Target, an EthD domain-containing protein: MIKVMALMKRKDGMSFEDFRKWILEDHVAFARNLPGLRKYTSNVLRAENADAPFDGVSEMYFDDEAAMAAAFGTEVGKAAGGDAAAHCSNRFRMVCDEKQQF

Starting nanobody: QVQLQESGGGLVQAGDSLRLSCAASGRTFGISLMGWFRQAPGKEREFVAASYSTPSYADSVKGRFTISRNNAKNTVYLQMNSLKPEDTAVYYCVAVPNDDDVDYEDREANVYWGQGTQVTVSS

Backbone model:
Amino acid sequence: MIKVMALMKRKDGMSFEDFRKWILEDHVAFARNLPGLRKYTSNVLRAENADAPFDGVSEMYFDDEAAMAAAFGTEVGKAAGGDAAAHCSNRFRMVCDEKQQF
Amino acid sequence: QVQLQESGGGLVQAGDSLRLSCAASGRTFGISLMGWFRQAPGKEREFVAASYSTPSYADSVKGRFTISRNNAKNTVYLQMNSLKPEDTAVYYCVAVPNDDDVDYEDREANVYWGQGTQVTVSS
Repeated sequence: MIKVMALMKRKDGMSFEDFRKWILEDHVAFARNLPGLRKYTSNVLRAENADAPFDGVSEMYFDDEAAMAAAFGTEVGKAAGGDAAAHCSNRFRMVCDEKQQF
Repeated sequence: QVQLQESGGGLVQAGDSLRLSCAASGRTFGISLMGWFRQAPGKEREFVAASYSTPSYADSVKGRFTISRNNAKNTVYLQMNSLKPEDTAVYYCVAVPNDDDVDYEDREANVYWGQGTQVTVSS
């Protein structure tokens, strides 16, 4: 199993509160329907920080990189990407090996 | 299964208005989101508007387009005012069901798209 961390910075002119609602509630409608998605967690900064390079992180789990690539290549994957592109000024995807420490 | 029927596209001049409609039929219970994407020739499909609890818009259409939804009819509308040649695209309706089945291993992706309606704005 691999972990994808999608780091996102709100688009210029978007309030932090609008971004918080978007990442925790609105974007979920597209992203939770990704085929092969095992677990999905949304994270947002507890408070606005203008100096932070990102405001939030989506954590997504897939069986392997092939499952991840297939999911993002589907029509729902493209819709989720388009929704993110419309709301973010900066995005970075980290494909991770995760080790649970306890 | 959800079927989406779009209407309202056409050829107009810059500055004109159009209203797109998209009606969902079939298994329509549990549709949590309806919205619009568009695709211009040679470009990727892009987000236009979504009927979130607070409607959301792409920057390029904000203030000119208004999304609205009639939940009783499972219909979403896109009122497009002050149209520009840059708005020329195929407009696609999207519907996303609220399927809370916890076993995502066996779930099909359930995002439904219409066939698209052409909007052409001449200068």

The site was largely helical. The target's Ala29, Phe30, Val76 and Ala79 formed a hydrophobic patch, bordered by Lys11, Lys21, Glu25, Asp26, Arg32, Asp83 and His87, with a loop around Gly36 alongside. The nanobody covered it with its three CDR loops and part of its framework. Numbering is sequential along each chain, not by an antibody scheme. All structures and changes in binding here were computed, not measured.

The first variant carried Y52G. In CDR2, Tyr52 had lain against the target's Asp26 and hydrogen-bonded to Asp83. The resulting complex was predicted to be tighter than the starting one. Gly52 only grazed Asp26, but its neighbour Ser53 traded a hydrogen bond to the target's Lys21 for packing there and bonds to Glu25 and Asp26. Removing the ring probably let the loop settle against these acids. This variant became the parent, the design on which further changes were made.

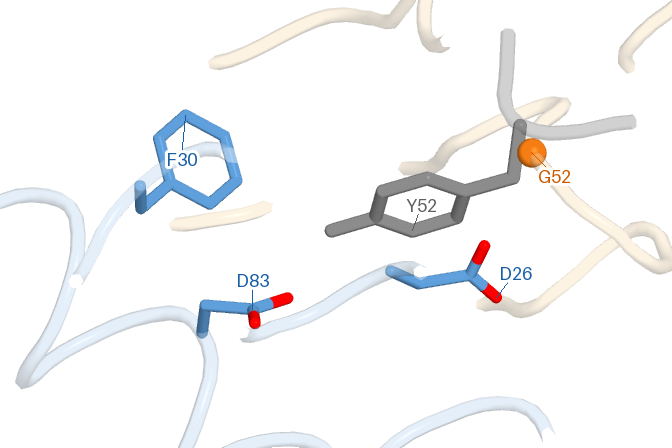
Y52G near the target's Asp26, Phe30 and Asp83, with the old side chain gray, the new one orange and target residues blue. Each close-up shows one of several predicted models, with close polar atoms joined by dashes; a bond that most other predictions lack is treated as absent in the text.

D100R and V111L both lay in CDR3, where Asp100 had formed a salt bridge with the target's Arg32 and Val111 had rested on Asn33 and Val76. Modelled with the target, this variant seemed a much weaker binder, and no reliable pose emerged. Arginine facing arginine may have been repulsive, or leucine may have crowded the valine's space.

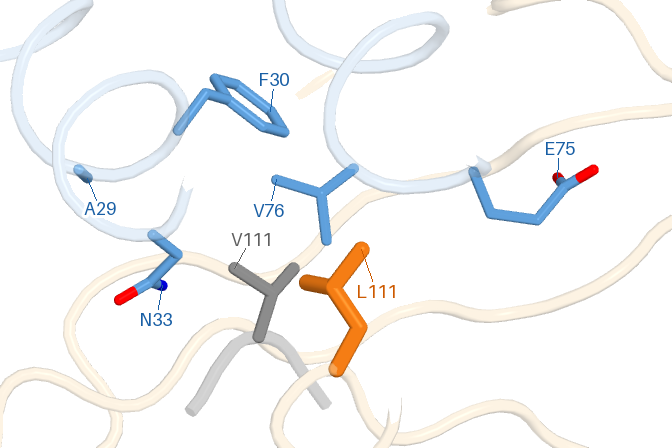
V111L with the target's Asn33, Val76 and nearby residues.

Next came S32H in CDR1 and Y104I in CDR3. Ser32 had only brushed the target's Ala29, while Tyr104 had packed on Gly36 and Arg38 and hydrogen-bonded to the latter. This variant was a keeper, predicted to bind better, and became the parent. His32 packed on the target's Ala29 and hydrogen-bonded to Arg32 and the Glu25 backbone. Ile104 kept the tyrosine's packing partners and made a backbone-to-backbone bond with Gly36, though Ser53 lost its packing on Lys21 and bond to Glu25. Histidine's longer reach or the new backbone pairing could explain the gain.

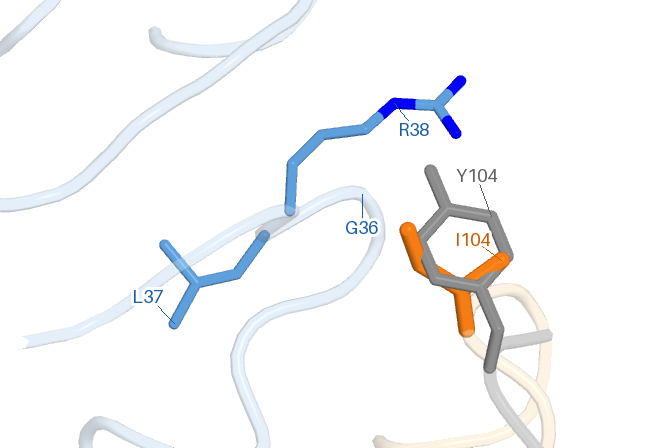
Y104I beside the target's Gly36, Leu37 and Arg38.

D59S was paired with D100G. Asp59 in CDR2 had formed a salt bridge with the target's Lys11, while Asp100 now scarcely reached Arg32. Recognition of the target was predicted to deteriorate sharply, and the pose was uncertain. Losing the Lys11 bridge was a plausible cause, though glycine may also have loosened CDR3.

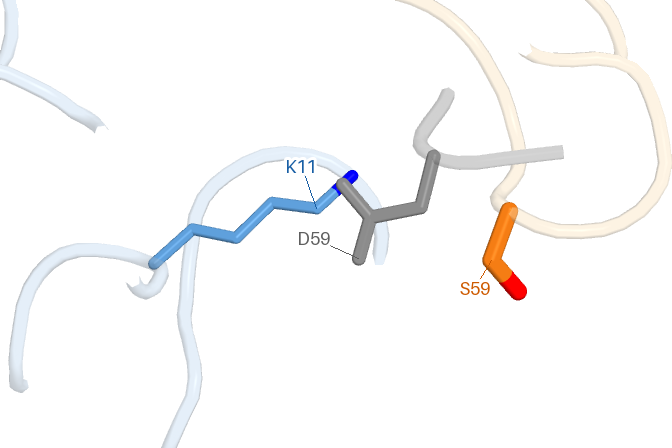
D59S and the target's Lys11.

V96K and R107Y changed CDR3. Val96 had sat on the target's Ala29, and Arg107 had lain along Asn33 and Leu34, hydrogen-bonding to the Leu37 backbone. With both changes in place, the target was predicted to be engaged far worse than by the parent, with no dependable pose. Lysine would bring charge to the hydrophobic patch, and tyrosine might not reproduce arginine's backbone bond.

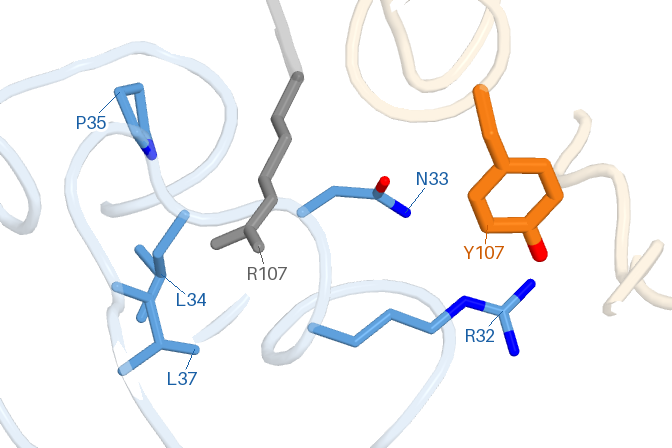
R107Y near the target's Asn33, Leu34 and Leu37, with the variant laid onto the parent's pose.

The binder was then changed by V96S and N98D, replacing the valine on the target's Ala29 and a CDR3 asparagine that grazed Arg32. What followed was a large predicted impairment. Ser96 still touched Ala29 and bonded to its backbone, while Asp98 formed no bridge with Arg32. The binder's His32 left Ala29 and bonded to Asp26, and its Glu108 lost Pro35. A polar group may have suited this patch poorly, although the added acid could also have been responsible.

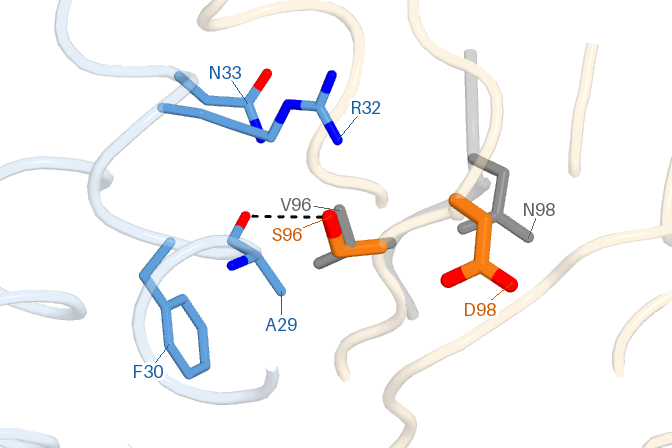
V96S and N98D with the target's Ala29, Phe30, Arg32 and Asn33.

R107Y was also combined with V111L, altering two residues that had packed on the target's Asn33, with Arg107 also holding the Leu37 backbone and Val111 touching Val76. The complex was predicted to be far looser than the parent's, and its geometry was unresolved. This surface may have had little room for a ring or a longer branch.

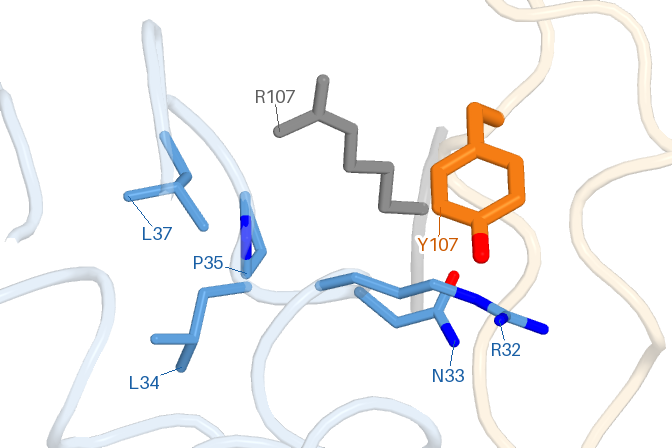
R107Y laid onto the parent's pose, beside the target's Arg32 to Pro35 and Leu37.

Another variant joined D100Q to R107Y, replacing the aspartate on the fringe of the target's Arg32 and the arginine along Asn33 and Leu34. In the modelled complex it appeared a far weaker binder, again without a trustworthy pose. Losing Arg107's backbone bond was a likely cause, but every variant altering Asp100 had also fared badly, and neither change was tested alone.

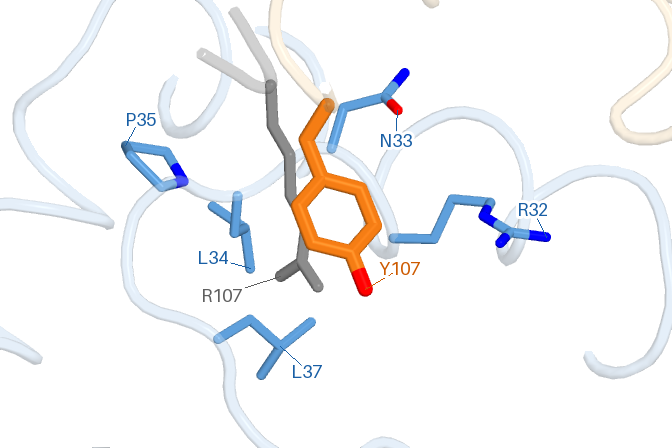
R107Y with the target's Arg32, Asn33, Leu34, Pro35 and Leu37.

G52Q put a side chain back where glycine had just skimmed the target's Asp26. The variant was predicted to bind worse and was dropped. Gln52 packed on Asp26, and the binder's Phe47 and Ser53 picked up Gly82 and Lys21. However, its Leu33 lost Asp26 and its Ser56 lost a hydrogen bond to His87. Since glycine outdid both tyrosine and glutamine, bulk here probably displaced neighbouring contacts.

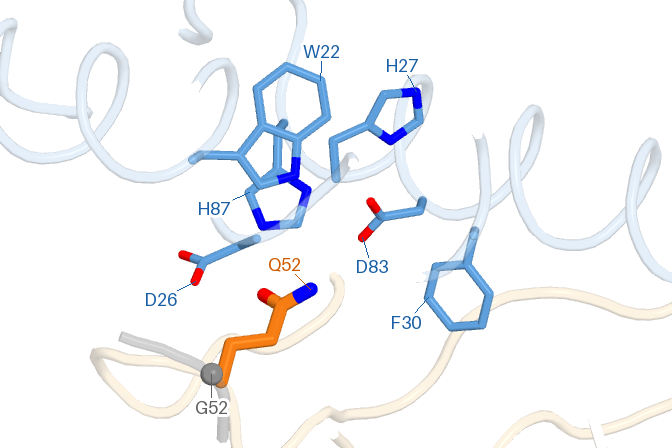
G52Q among the target's Trp22, Asp26, Phe30, Asp83 and His87.

T54I and A58V lay in CDR2. Thr54 had made only glancing contact with the target's Asp18, Lys21 and Asp26, as had Ala58 with Ala86. Recognition was predicted to improve, and this variant became the parent. Ile54 packed on Asp18 and Lys21 and bonded to Asp26 through its backbone, while Val58 packed on Ala86. The binder's Ser53 regained its bond to Glu25, and His32 shifted from Ala29 to Glu25 and Asp26. The larger hydrophobic side chains probably filled gaps, since even charged residues offer carbon stems to pack against.

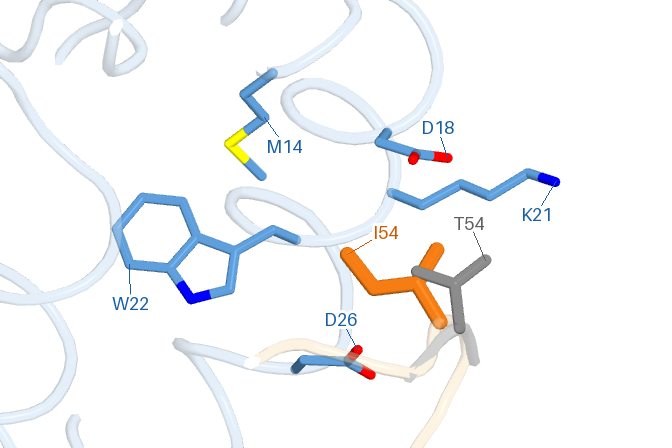
T54I with the target's Asp18, Lys21, Trp22 and Asp26.

P97R and E105D altered CDR3 residues that had lightly touched the target's Arg32 and Pro35, respectively. With them in place, the target was predicted to be engaged about as well as by the parent, which was retained. Arg97 found no lasting partner, and Asp105 only grazed Pro35 and Gly36. Small gains and losses elsewhere seemed to cancel.

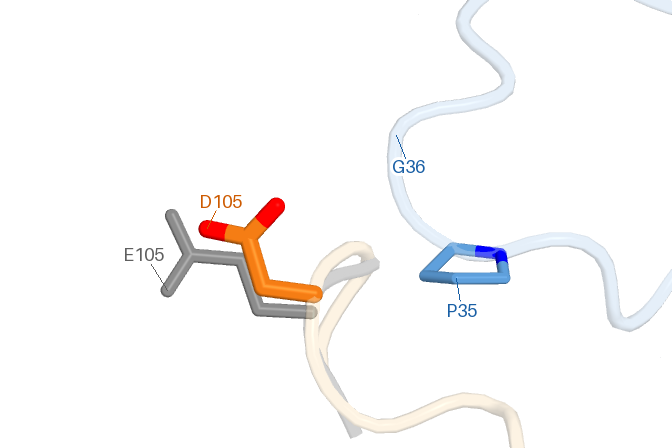
E105D near the target's Pro35 and Gly36.

The binder was next changed by P97R alone, removing the proline at the edge of the target's Arg32. No net effect on binding was predicted, and the parent stayed. Arg97 again had no steady contact, while the binder's Val96 gained Phe30 and its Arg107 lost packing on Leu34. Position 97 probably faced solvent, and the comparison suggested that E105D had mattered little too.

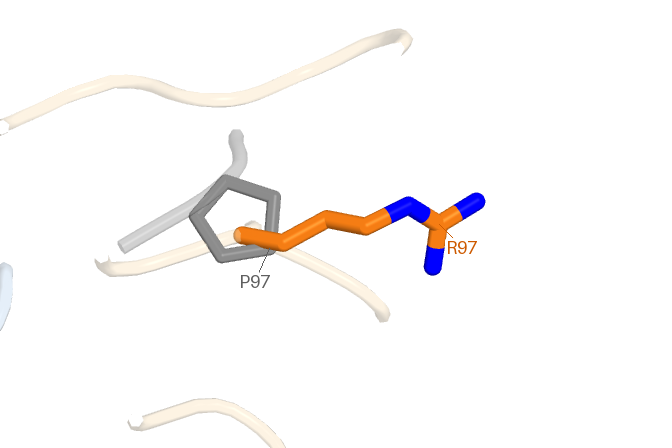
P97R, with no target residue close enough to be drawn.

I54T and I104V trimmed two isoleucines, one packed on the target's Asp18 and Lys21, the other on Gly36, Leu37 and Arg38. The complex was predicted to be looser than the parent's. Thr54 reverted to glancing contacts, and the binder's His32 and Ser53 lost bonds to Asp26 and Glu25. Val104 kept the Gly36 backbone bond but no longer packed on Arg38, which bridged to the binder's Glu105 instead. Isoleucine's extra reach probably mattered at one or both positions.

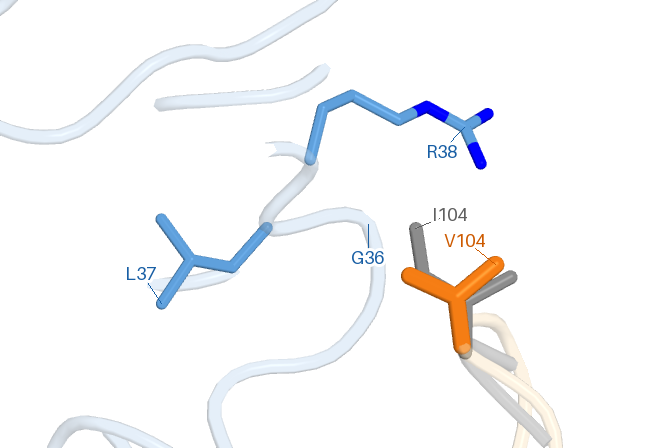
I104V beside the target's Gly36, Leu37 and Arg38.

V96P came with E108L in CDR3. Val96 had rested on the target's Ala29, and Glu108 on Pro35, Thr74 and Val76. As modelled, the variant seemed a much weaker binder. Pro96 packed on Ala29 and Phe30, but Leu108 lost glutamate's packing partners and only brushed Asn33 and Leu34. The binder's His32, Leu33 and Val58 also lost contacts, suggesting that one or both changes had shifted the whole pose.

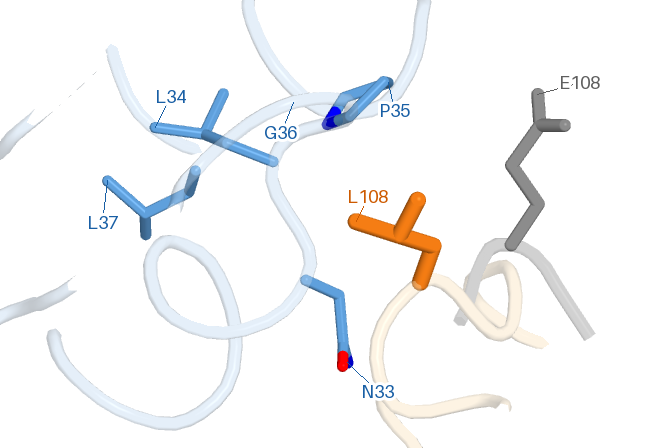
E108L near the target's Asn33 to Leu37, with the parent laid onto the variant's pose.

V58P and N98D replaced the valine packed on the target's Ala86 and the asparagine grazing Arg32. This variant was discarded, being predicted to bind far worse. Pro58 scarcely met Ala86 or Lys11, and Asp98 again made no salt bridge. The binder's His32 slid back to Ala29, and its Leu33 lost Asp26. Proline may have distorted CDR2, though N98D had now appeared in two poor variants.

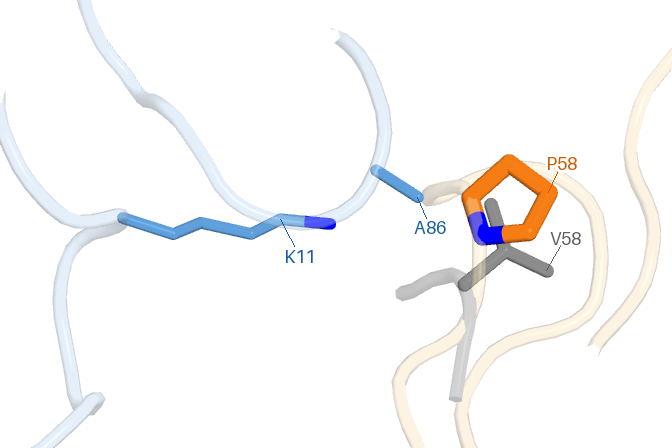
V58P with the target's Lys11 and Ala86.

I54R and S56D put charges into CDR2, where Ile54 had packed on the target's Asp18 and Lys21 and Ser56 had hydrogen-bonded to His87. Recognition was predicted to deteriorate greatly. Arg54 formed a salt bridge with Asp18, and Asp56 kept the His87 bond but sat close to the target's Asp26. The binder's His32 lost its hold on Glu25 and Asp26. Repulsion between the aspartates may have outweighed the new bridge, although Arg54 could also have unsettled the loop.

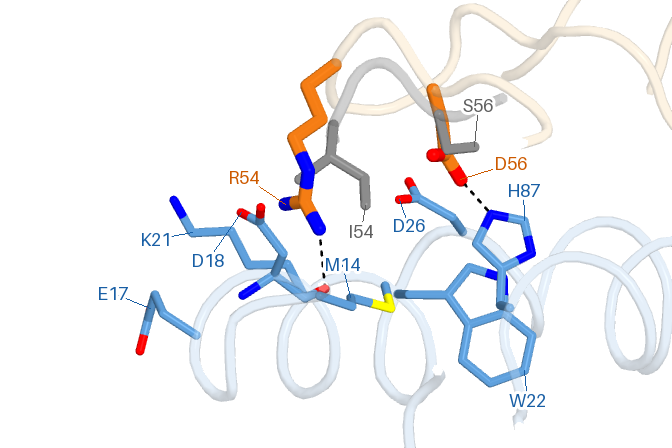
I54R and S56D with the target's Asp18, Lys21, Asp26 and His87.

The best design carried S32H, Y52G, T54I, A58V and Y104I. It was predicted to bind far better than the starting nanobody, with a confidently modelled interface.

Its sequence: QVQLQESGGGLVQAGDSLRLSCAASGRTFGIHLMGWFRQAPGKEREFVAASGSIPSYVDSVKGRFTISRNNAKNTVYLQMNSLKPEDTAVYYCVAVPNDDDVDIEDREANVYWGQGTQVTVSS

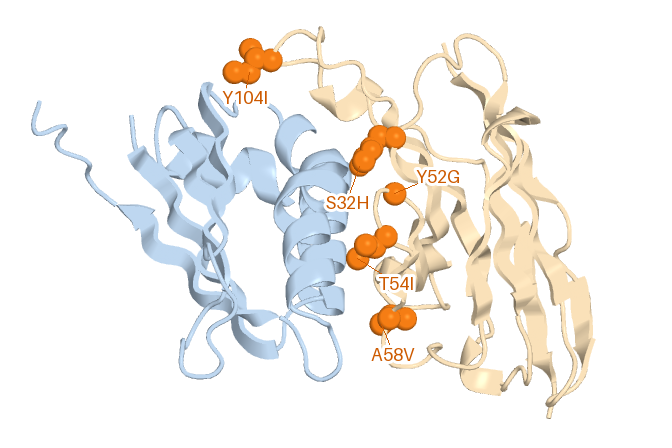
The final complex, with the target pale blue, the binder pale orange and side chains that differ from the start as orange spheres.

The predictions favored a hydrophobic core, with the binder's Leu33, Phe37, Val94, Val96, Val111 and Trp113 covering the target's Ala29, Phe30, Val76 and Ala79, and its Phe47 on Asp83, Ala86 and His87. Around the target's Glu25 and Asp26, they favored hydrogen-bond donors, namely His32, Ser53 and the CDR2 backbone, with glycine at binder position 52 leaving room. Branched hydrophobic side chains suited the rim: Ile54 on the target's Asp18 and Lys21, Val58 on Ala86, and Ile104 along Gly36 to Arg38. The binder's Ser56 on His87, Asp59 on Lys11, Arg107 on the Leu37 backbone and Glu108 on Pro35 looked worth preserving, while positions 97 and 105 tolerated the changes tried.

The clearest thing to avoid was a large side chain at binder position 52. On evidence from paired changes only, the predictions also disfavored acids at 56 or 98, proline at 58, tyrosine at 107, leucine at 111, and replacing Val96 or Asp100.